# Swapping nanobody residues against a plasmid stabilization system protein

The target was a plasmid stabilization system protein from Burkholderiaceae.

Target sequence: MTYRVRYTRAARADLVRLYQVLLEQDLDAAARALDAIHRGVDVLRTFPFTCRKAEGENPFLRELIVSFGSSGYVVLFEIEEGHTVAILAVRSQREEDYY

Starting nanobody, numbered sequentially along the chain: QVQLVESGGGMVQPGGSLRLSCAASGFYVVFYDASWVRRAPGKGPEWVSYISALGADTDYADSVKGRFTISRDNAKNTLYLQMNSLKPEDTALYYCARLPDPDDPDGKPIWGQGTQVTVSS

Predicted starting complex, target first:
């Protein structure tokens, strides 16, 4: 049994922002970071319930931790009906979100 | 300006191979679902292949499975269609398309102008 992965508009905007920052520093690093995120997200096609629950009461709202070099990314996702995983947000572990 | 430009078409004998390119400008291809579509002479458009944003999922029309491969090069901001074992029925004008966001029901595809593929002896 596998899950379909979809990216919300908000998650795409996050990825564009993160990618643009990396491109200003190192084109190869930008490509590898997106690949790392994609490979991490690909695990959710099979094992979405193994990821930690996000804050709050919704047990289908989860976080995936993606390691990349000395830092990483946090991918917020929701397990939806119909064997679908919705990627809701992506943030860098190095920058504290204001929540 | 958002734009797609196809290239790599041409004339080839049956059994031959071609690689089509779709160069994008004004946006990053990696963040959009994309498709190849073809239009044969006297026929309507036929979907050929799909690739998801970030490149995880691909799909193909039954008529091309095992012969065609869609791919993306994020550094070159370019989509590709590798076409092997070409047949006369593959003769068509080939377009690439950037698909709209799944969350935007009013979104519209962005199309290129197409590149001609002709397979004949």
């Amino acid at each position: 049994m596998t899950y379909r992965v979809r990216y919300t508009r908000a998650a795409r905007a996050d990825l564009v922002r993160l990618y643009q920052v990396l491109l200003e520093q190192d084109l190869d690093a930008a490509a590898r970071a997106l690949d790392a995120i994609h490979r991490g997200v690909d695990v959710l096609r099979t094992f979405p319930f193994t990821c930690r629950k996000a804050e709050g009461e919704n047990p289908f709202l989860r976080e995936l931790i993606v390691s990349f070099g000395s830092s990483g990314y946090v991918v917020l996702f929701e397990i939806e009906e119909g064997h679908t995983v919705a990627i809701l947000a992506v943030r860098s572990q190095r920058e504290e979100d204001y929540y | 300006q958002v734009q797609l430009v196809e290239s790599g078409g041409g004339m080839v004998q049956p059994g031959g191979s071609l690689r089509l390119s779709c160069a994008a400008s004004g946006f990053y291809v990696v963040f959009y679902d994309a498709s190849w579509v073809r239009r044969a002479p006297g026929k309507g458009p036929e979907w050929v292949s799909y690739i998801s944003a970030l490149g995880a999922d691909t799909d193909y029309a039954d008529s091309v499975k095992g012969r065609f491969t869609i791919s993306r090069d994020n550094a070159k901001n370019t989509l590709y269609l590798q076409m092997n074992s070409l047949k006369p029925e593959d003769t068509a004008l080939y377009y690439c398309a950037r698909l709209p966001d799944p969350d935007d029901p009013d979104g519209k595809p962005i199309w290129g102008q197409g590149t001609q593929v002709t397979v004949s002896s």

Every structure here, and every gain, loss or tie, was estimated by computation rather than measured.

## Y28W and F31K

The first design put two swaps in the binder's CDR1 loop, Y28W and F31K, and was inferior to the start by the score. One enlarged an aromatic side chain, and the other replaced a hydrophobic ring with a positive charge. Neither nanobody could be placed reliably on the target, so contacts could not explain the drop.

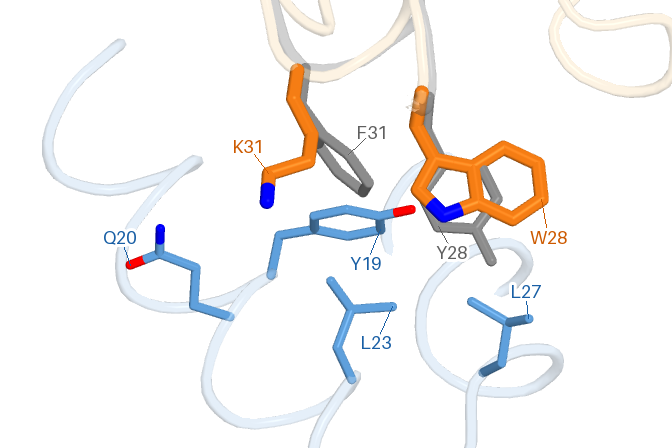
F31K and Y28W near target Y19, Q20, L23 and L27, with the old binder overlaid on the new pose, old side chains gray, new ones orange and target residues blue. These views use one predicted model apiece and draw its polar contacts as dashes; only those that persist from model to model count as bonds in the text.

## D104T

Swapping D104T in CDR3 left the score about level. Trading a negative charge for a small, neutral side chain still gave no dependable binding pose, and the starting sequence remained the best design so far.

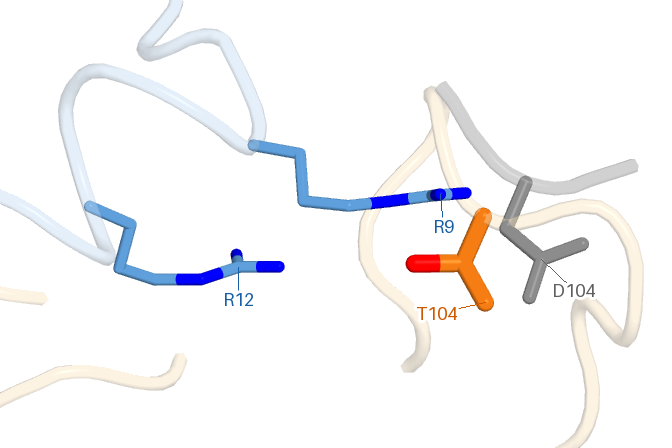
D104T with target R9 and R12.

## Y32F and A56H

With Y32F in CDR1 and A56H in CDR2, the design was far superior by the score, and a well-defined complex emerged. Binder F32 rested against target R12. Binder H56 nestled among target V5, Y7, H38, V41 and D42, hydrogen bonding to Y7 and D42.

Histidine offers both a flat ring and polar nitrogens, which plausibly suited this partly oily, partly polar patch. The swaps arrived together, however, so neither could take sole credit. Both were carried forward.

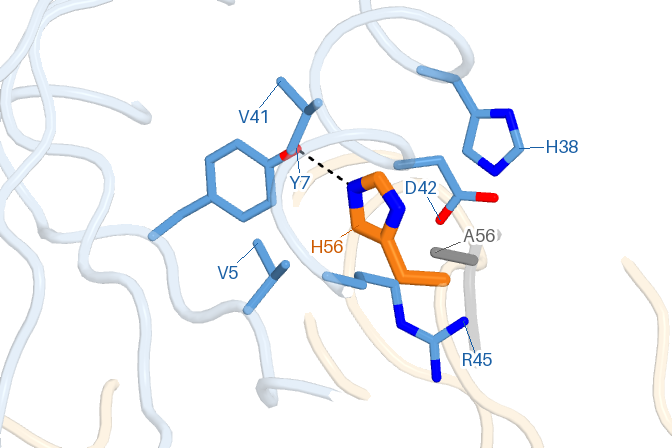
A56H among target V5, Y7, H38, V41, D42 and R45.

## D57E and D101Y

Combining D57E in CDR2 with D101Y in CDR3 proved inferior to the best design so far. Binder D57 had formed a salt bridge with target R45, whereas the longer E57 found no lasting partner despite keeping the charge. Binder D101 had touched target R9, hydrogen bonded to its backbone and formed a salt bridge with target R12. Tyrosine only leaned on R12.

Binder H56 also lost its hold on target V5 and Y7. Any of these losses could have contributed.

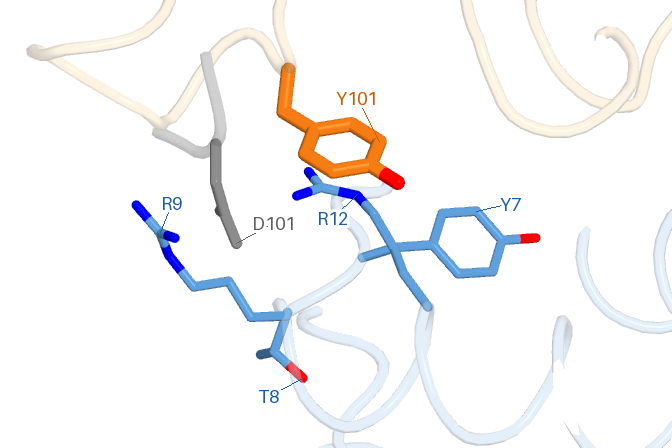
D101Y beside target Y7, T8, R9 and R12.

## F32W and L54N

The score rated the pairing of F32W and L54N far inferior. Binder F32 had contacted target R12, and binder L54 had lain against target Y7 and H38, but the new design had no reliable pose. Either the bulkier ring or the exchange of a hydrophobic leucine for a polar asparagine could have been responsible.

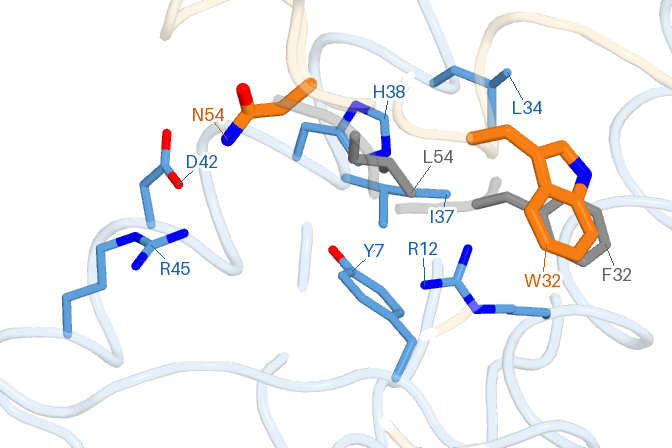
L54N and F32W with target residues including Y7, R12 and H38.

## G55R and D101E

G55R in CDR2, together with D101E, also produced a far inferior design. Binder G55 had only grazed target H38, while binder D101 had engaged target R9 and R12. With a large arginine and a longer acid in their places, the binder's position became uncertain. Crowding or misplaced charge might explain this, though the two effects could not be separated.

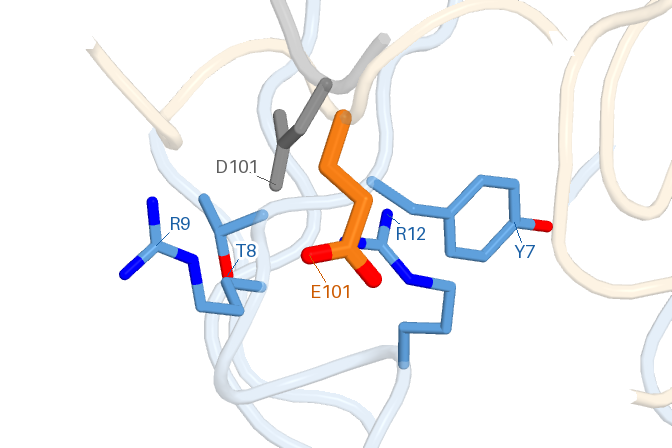
D101E near target Y7, T8, R9 and R12, with the variant overlaid on the earlier design's pose.

## D101N

On its own, D101N was far inferior by the score. Asparagine is nearly the same shape as aspartate but is neutral, so it could not preserve the salt bridge to target R12, and no trustworthy pose remained.

This suggested that the charge at binder position 101 mattered. It was probably not the whole explanation, since the earlier design with an uncharged tyrosine there had still docked.

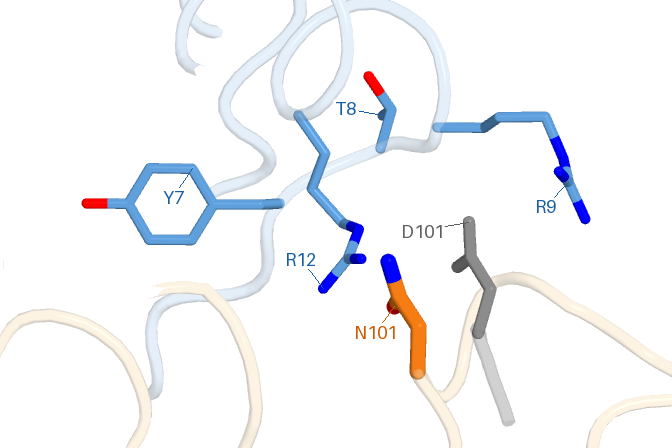
D101N alongside target Y7, T8, R9 and R12.

## G55S

The single swap G55S came out inferior to the best design so far. Serine made fuller contact with target H38 than glycine had. Elsewhere, binder L54 reached target L15 and binder A75 reached target L27.

Meanwhile, binder H56 lost its packing against target V5 and Y7, along with its hydrogen bond to Y7. The added contacts apparently did not make up for disturbing that histidine.

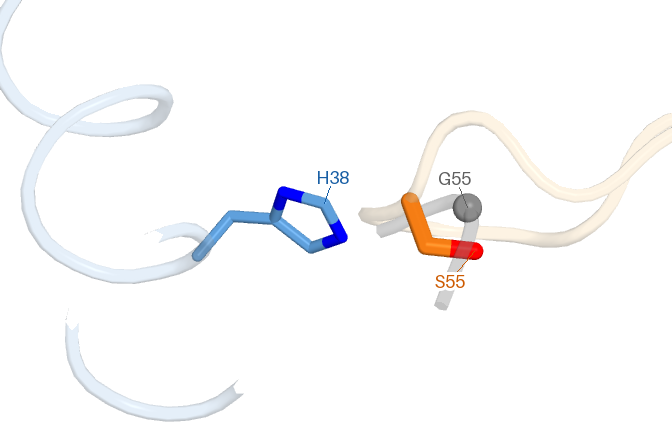
G55S next to target H38.

## G55D

Putting aspartate at the same position, G55D, made the design far inferior by the score. Where glycine had brushed target H38, there was now no dependable complex to inspect. Arginine, serine and aspartate had all appeared in poorer designs, the latter two as single swaps. The loop may have needed glycine's small size or its unusual backbone freedom.

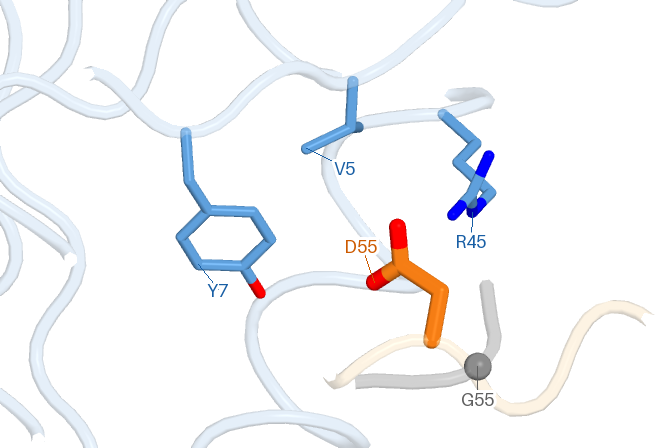
G55D with target V5, Y7 and R45.

## F31L and D101S

A design carrying F31L and D101S was inferior by the score. Binder F31 had spread across target R12, L15, V16, Y19 and L34. The smaller leucine kept L15 and V16 and made a backbone hydrogen bond to R12, but no longer reached Y19 or L34.

Binder S101 hydrogen bonded to the backbone of target Y7 in place of the aspartate's contacts. Binder D103 picked up target T8 and the backbone of R9 while losing its salt bridge to target R6. Reduced hydrophobic coverage and lost charge pairs were both plausible costs.

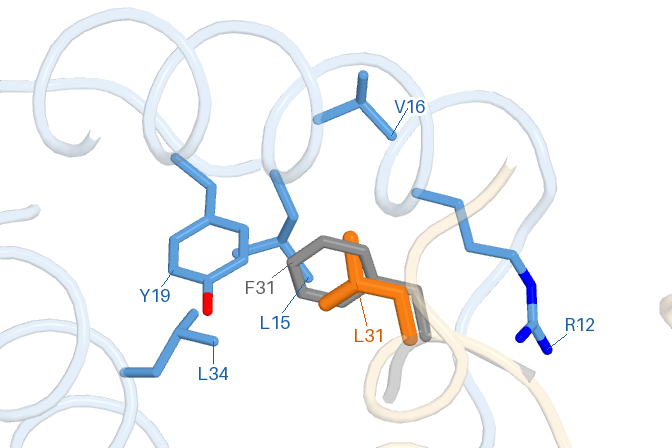
F31L among target R12, L15, V16, Y19 and L34.

## D57T and D104W

Replacing two binder aspartates through D57T and D104W gave an inferior score. Their salt bridges, to target R45 and R9 respectively, disappeared. Threonine made no consistent contact, while tryptophan settled against target R12 and L15.

The whole binder shifted. Its Y28, V30 and L54 gained contacts with target Q20, Y19 and D35, respectively, but its L54 left target Y7, and its H56 lost contact with target V5 and the hydrogen bond to Y7. The new arrangement seemed a poor trade for the old one.

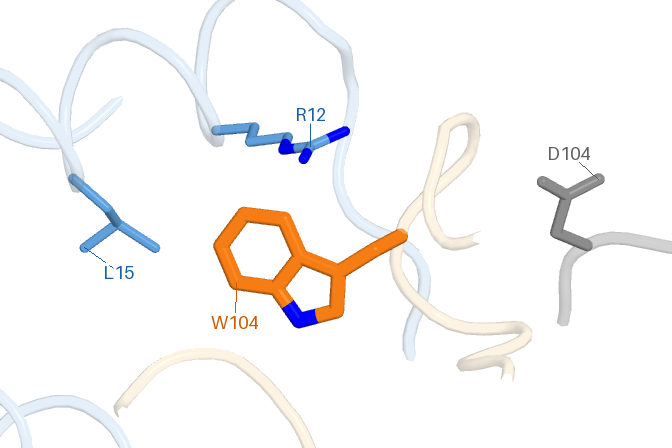
D104W near target R12 and L15, with the old binder overlaid on the new pose.

## H56L

By the score, H56L was far inferior to the best design so far. Histidine had combined broad packing with hydrogen bonds to target Y7 and D42. Leucine's side chain can make neither bond, and the binder no longer docked convincingly. Hydrophobic bulk alone appeared insufficient for this patch.

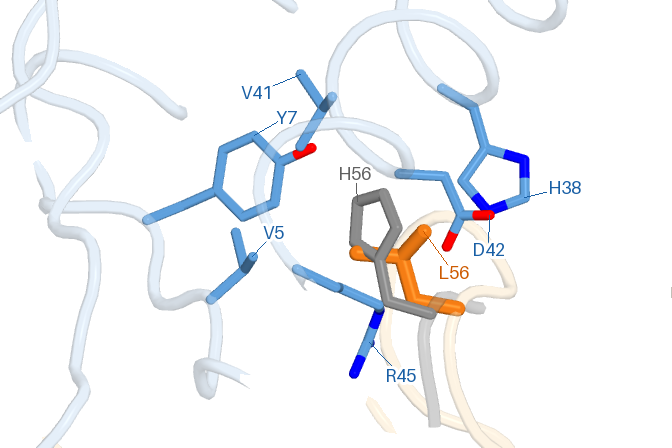
H56L among target V5, Y7, H38, V41, D42 and R45.

## Y28N and F32L

Removing two CDR1 rings with Y28N and F32L led to a far inferior design. Binder Y28 had covered target V16, Y19, Q20 and L23 along a helix, and binder F32 had met target R12. The smaller replacements yielded no reliable pose. Lost aromatic surface was a reasonable explanation, although the blame could not be assigned to one position.

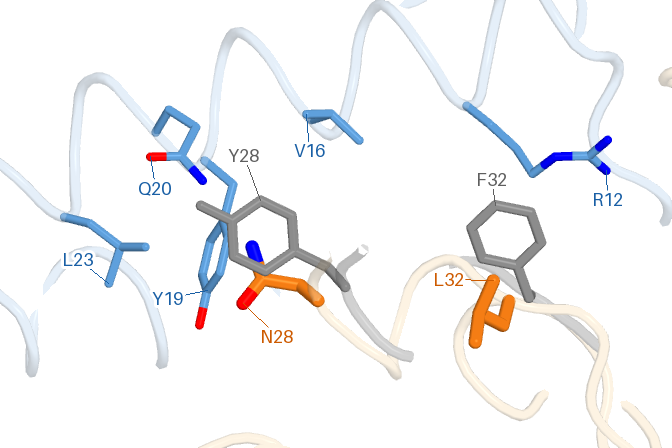
Y28N and F32L with target R12, V16, Y19, Q20 and L23.

## A53L and H56Y

Two enlargements in CDR2, A53L and H56Y, were together far inferior by the score. Both original residues had contacted target Y7, and the binder's placement became uncertain without them. Tyrosine retains a ring and can hydrogen bond, but its longer reach may not have fitted the histidine's site. A contribution from the leucine could not be excluded.

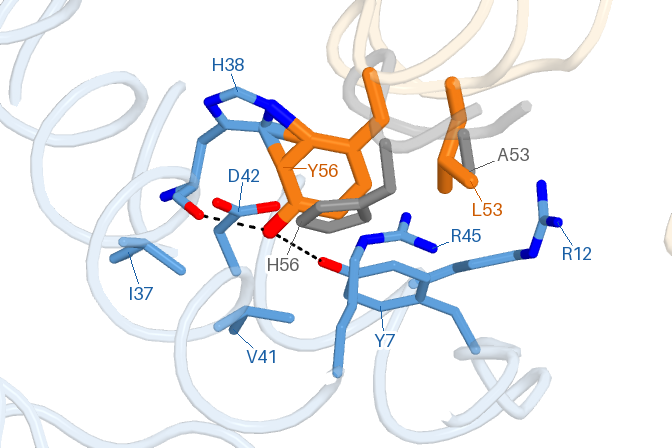
H56Y and A53L with target residues including Y7, R12, H38 and D42.

## A53M

A53M alone was far superior by the score. Alanine had touched only target Y7, while methionine kept that contact and extended to target R12. Binder F31 also gained a backbone hydrogen bond to R12.

Methionine's flexible, unbranched chain probably filled space that alanine had left open. Whether leucine could have done likewise remained unknown, because it had been tried only with H56Y. M53 joined F32 and H56 in the best design so far.

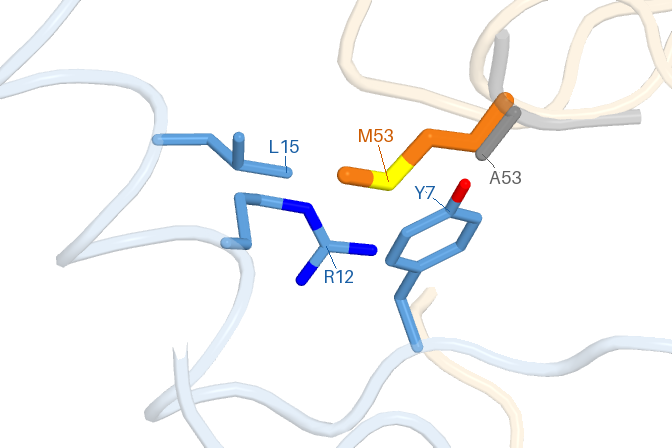
A53M beside target Y7, R12 and L15.

## F32W

Added to that design, F32W was superior by the score and was carried forward. Tryptophan lay against target R12, as phenylalanine had, while binder D101 stopped packing against target R9.

The contacts alone did not explain the gain, though a larger, electron-rich ring can make a better partner for arginine. The result also cast suspicion on L54N in the earlier pairing with F32W, with the caveat that M53 had been absent then.

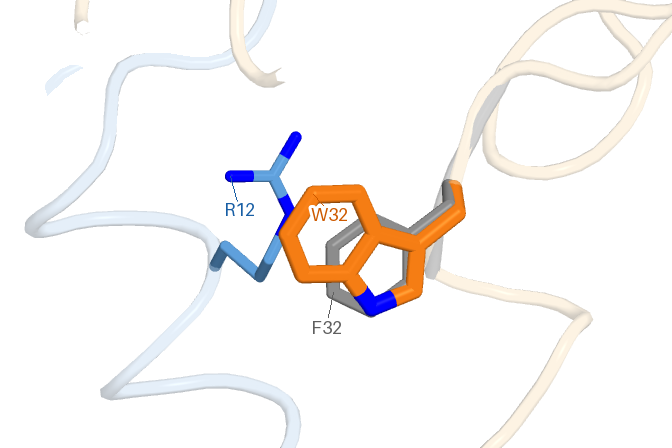
F32W next to target R12.

## Y28F

The Y28F design roughly tied with the best design so far. Phenylalanine covered the same target residues as tyrosine, namely V16, Y19, Q20 and L23, suggesting that the ring did the work and the hydroxyl added little. Binder Y28 was retained.

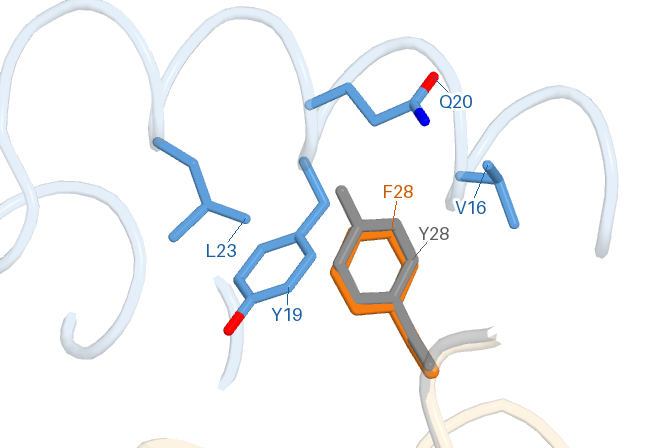
Y28F alongside target V16, Y19, Q20 and L23.

## The best design: Y32W, A53M and A56H

The overall best design carried Y32W, reached by way of phenylalanine, plus A53M and A56H. It was far superior to the start by the score and had a confidently predicted interface.

Final sequence: QVQLVESGGGMVQPGGSLRLSCAASGFYVVFWDASWVRRAPGKGPEWVSYISMLGHDTDYADSVKGRFTISRDNAKNTLYLQMNSLKPEDTALYYCARLPDPDDPDGKPIWGQGTQVTVSS

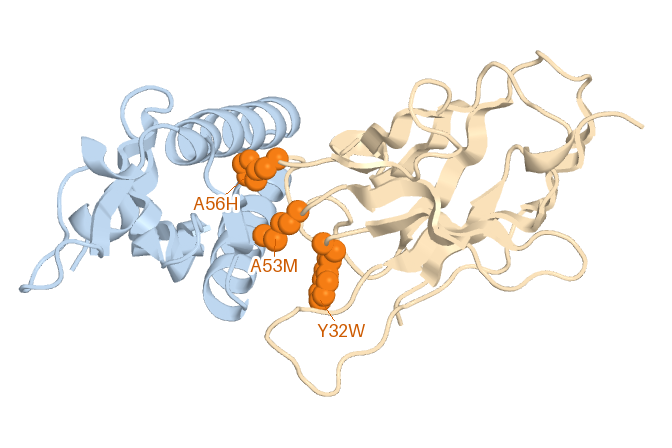
The whole final complex, with the target pale blue, the binder pale orange and the side chains changed by Y32W, A53M and A56H as orange spheres.

## What this target wants from a binder

The predictions favored aromatic side chains in CDR1. Binder Y28 and F31 covered the helical surface around target V16 and Y19, with either tyrosine or phenylalanine serving at position 28. Binder V30, F31 and framework N74 met target L34. Around target R12, the preferred arrangement was a large ring at binder position 32, a flexible hydrophobic methionine at 53 and an aspartate at 101.

In CDR2, the predictions favored histidine at 56, packed among target V5, Y7, H38 and V41 and hydrogen bonded to Y7 and D42. It was accompanied by glycine at 55 and by leucine at 54, which also touched target Y7. Short acidic side chains completed the modelled interface, with binder D57, D101 and D103 pairing with target R45, R12 and R6, respectively.

The clearest swaps to avoid were those that scored poorly alone: serine or aspartate at binder position 55, leucine at 56 and asparagine at 101. Paired swaps also argued, less directly, against removing the CDR1 rings, making position 54 polar or replacing D57. New contacts elsewhere did not improve predicted binding in any design that loosened the hold of binder H56 on target V5 and Y7.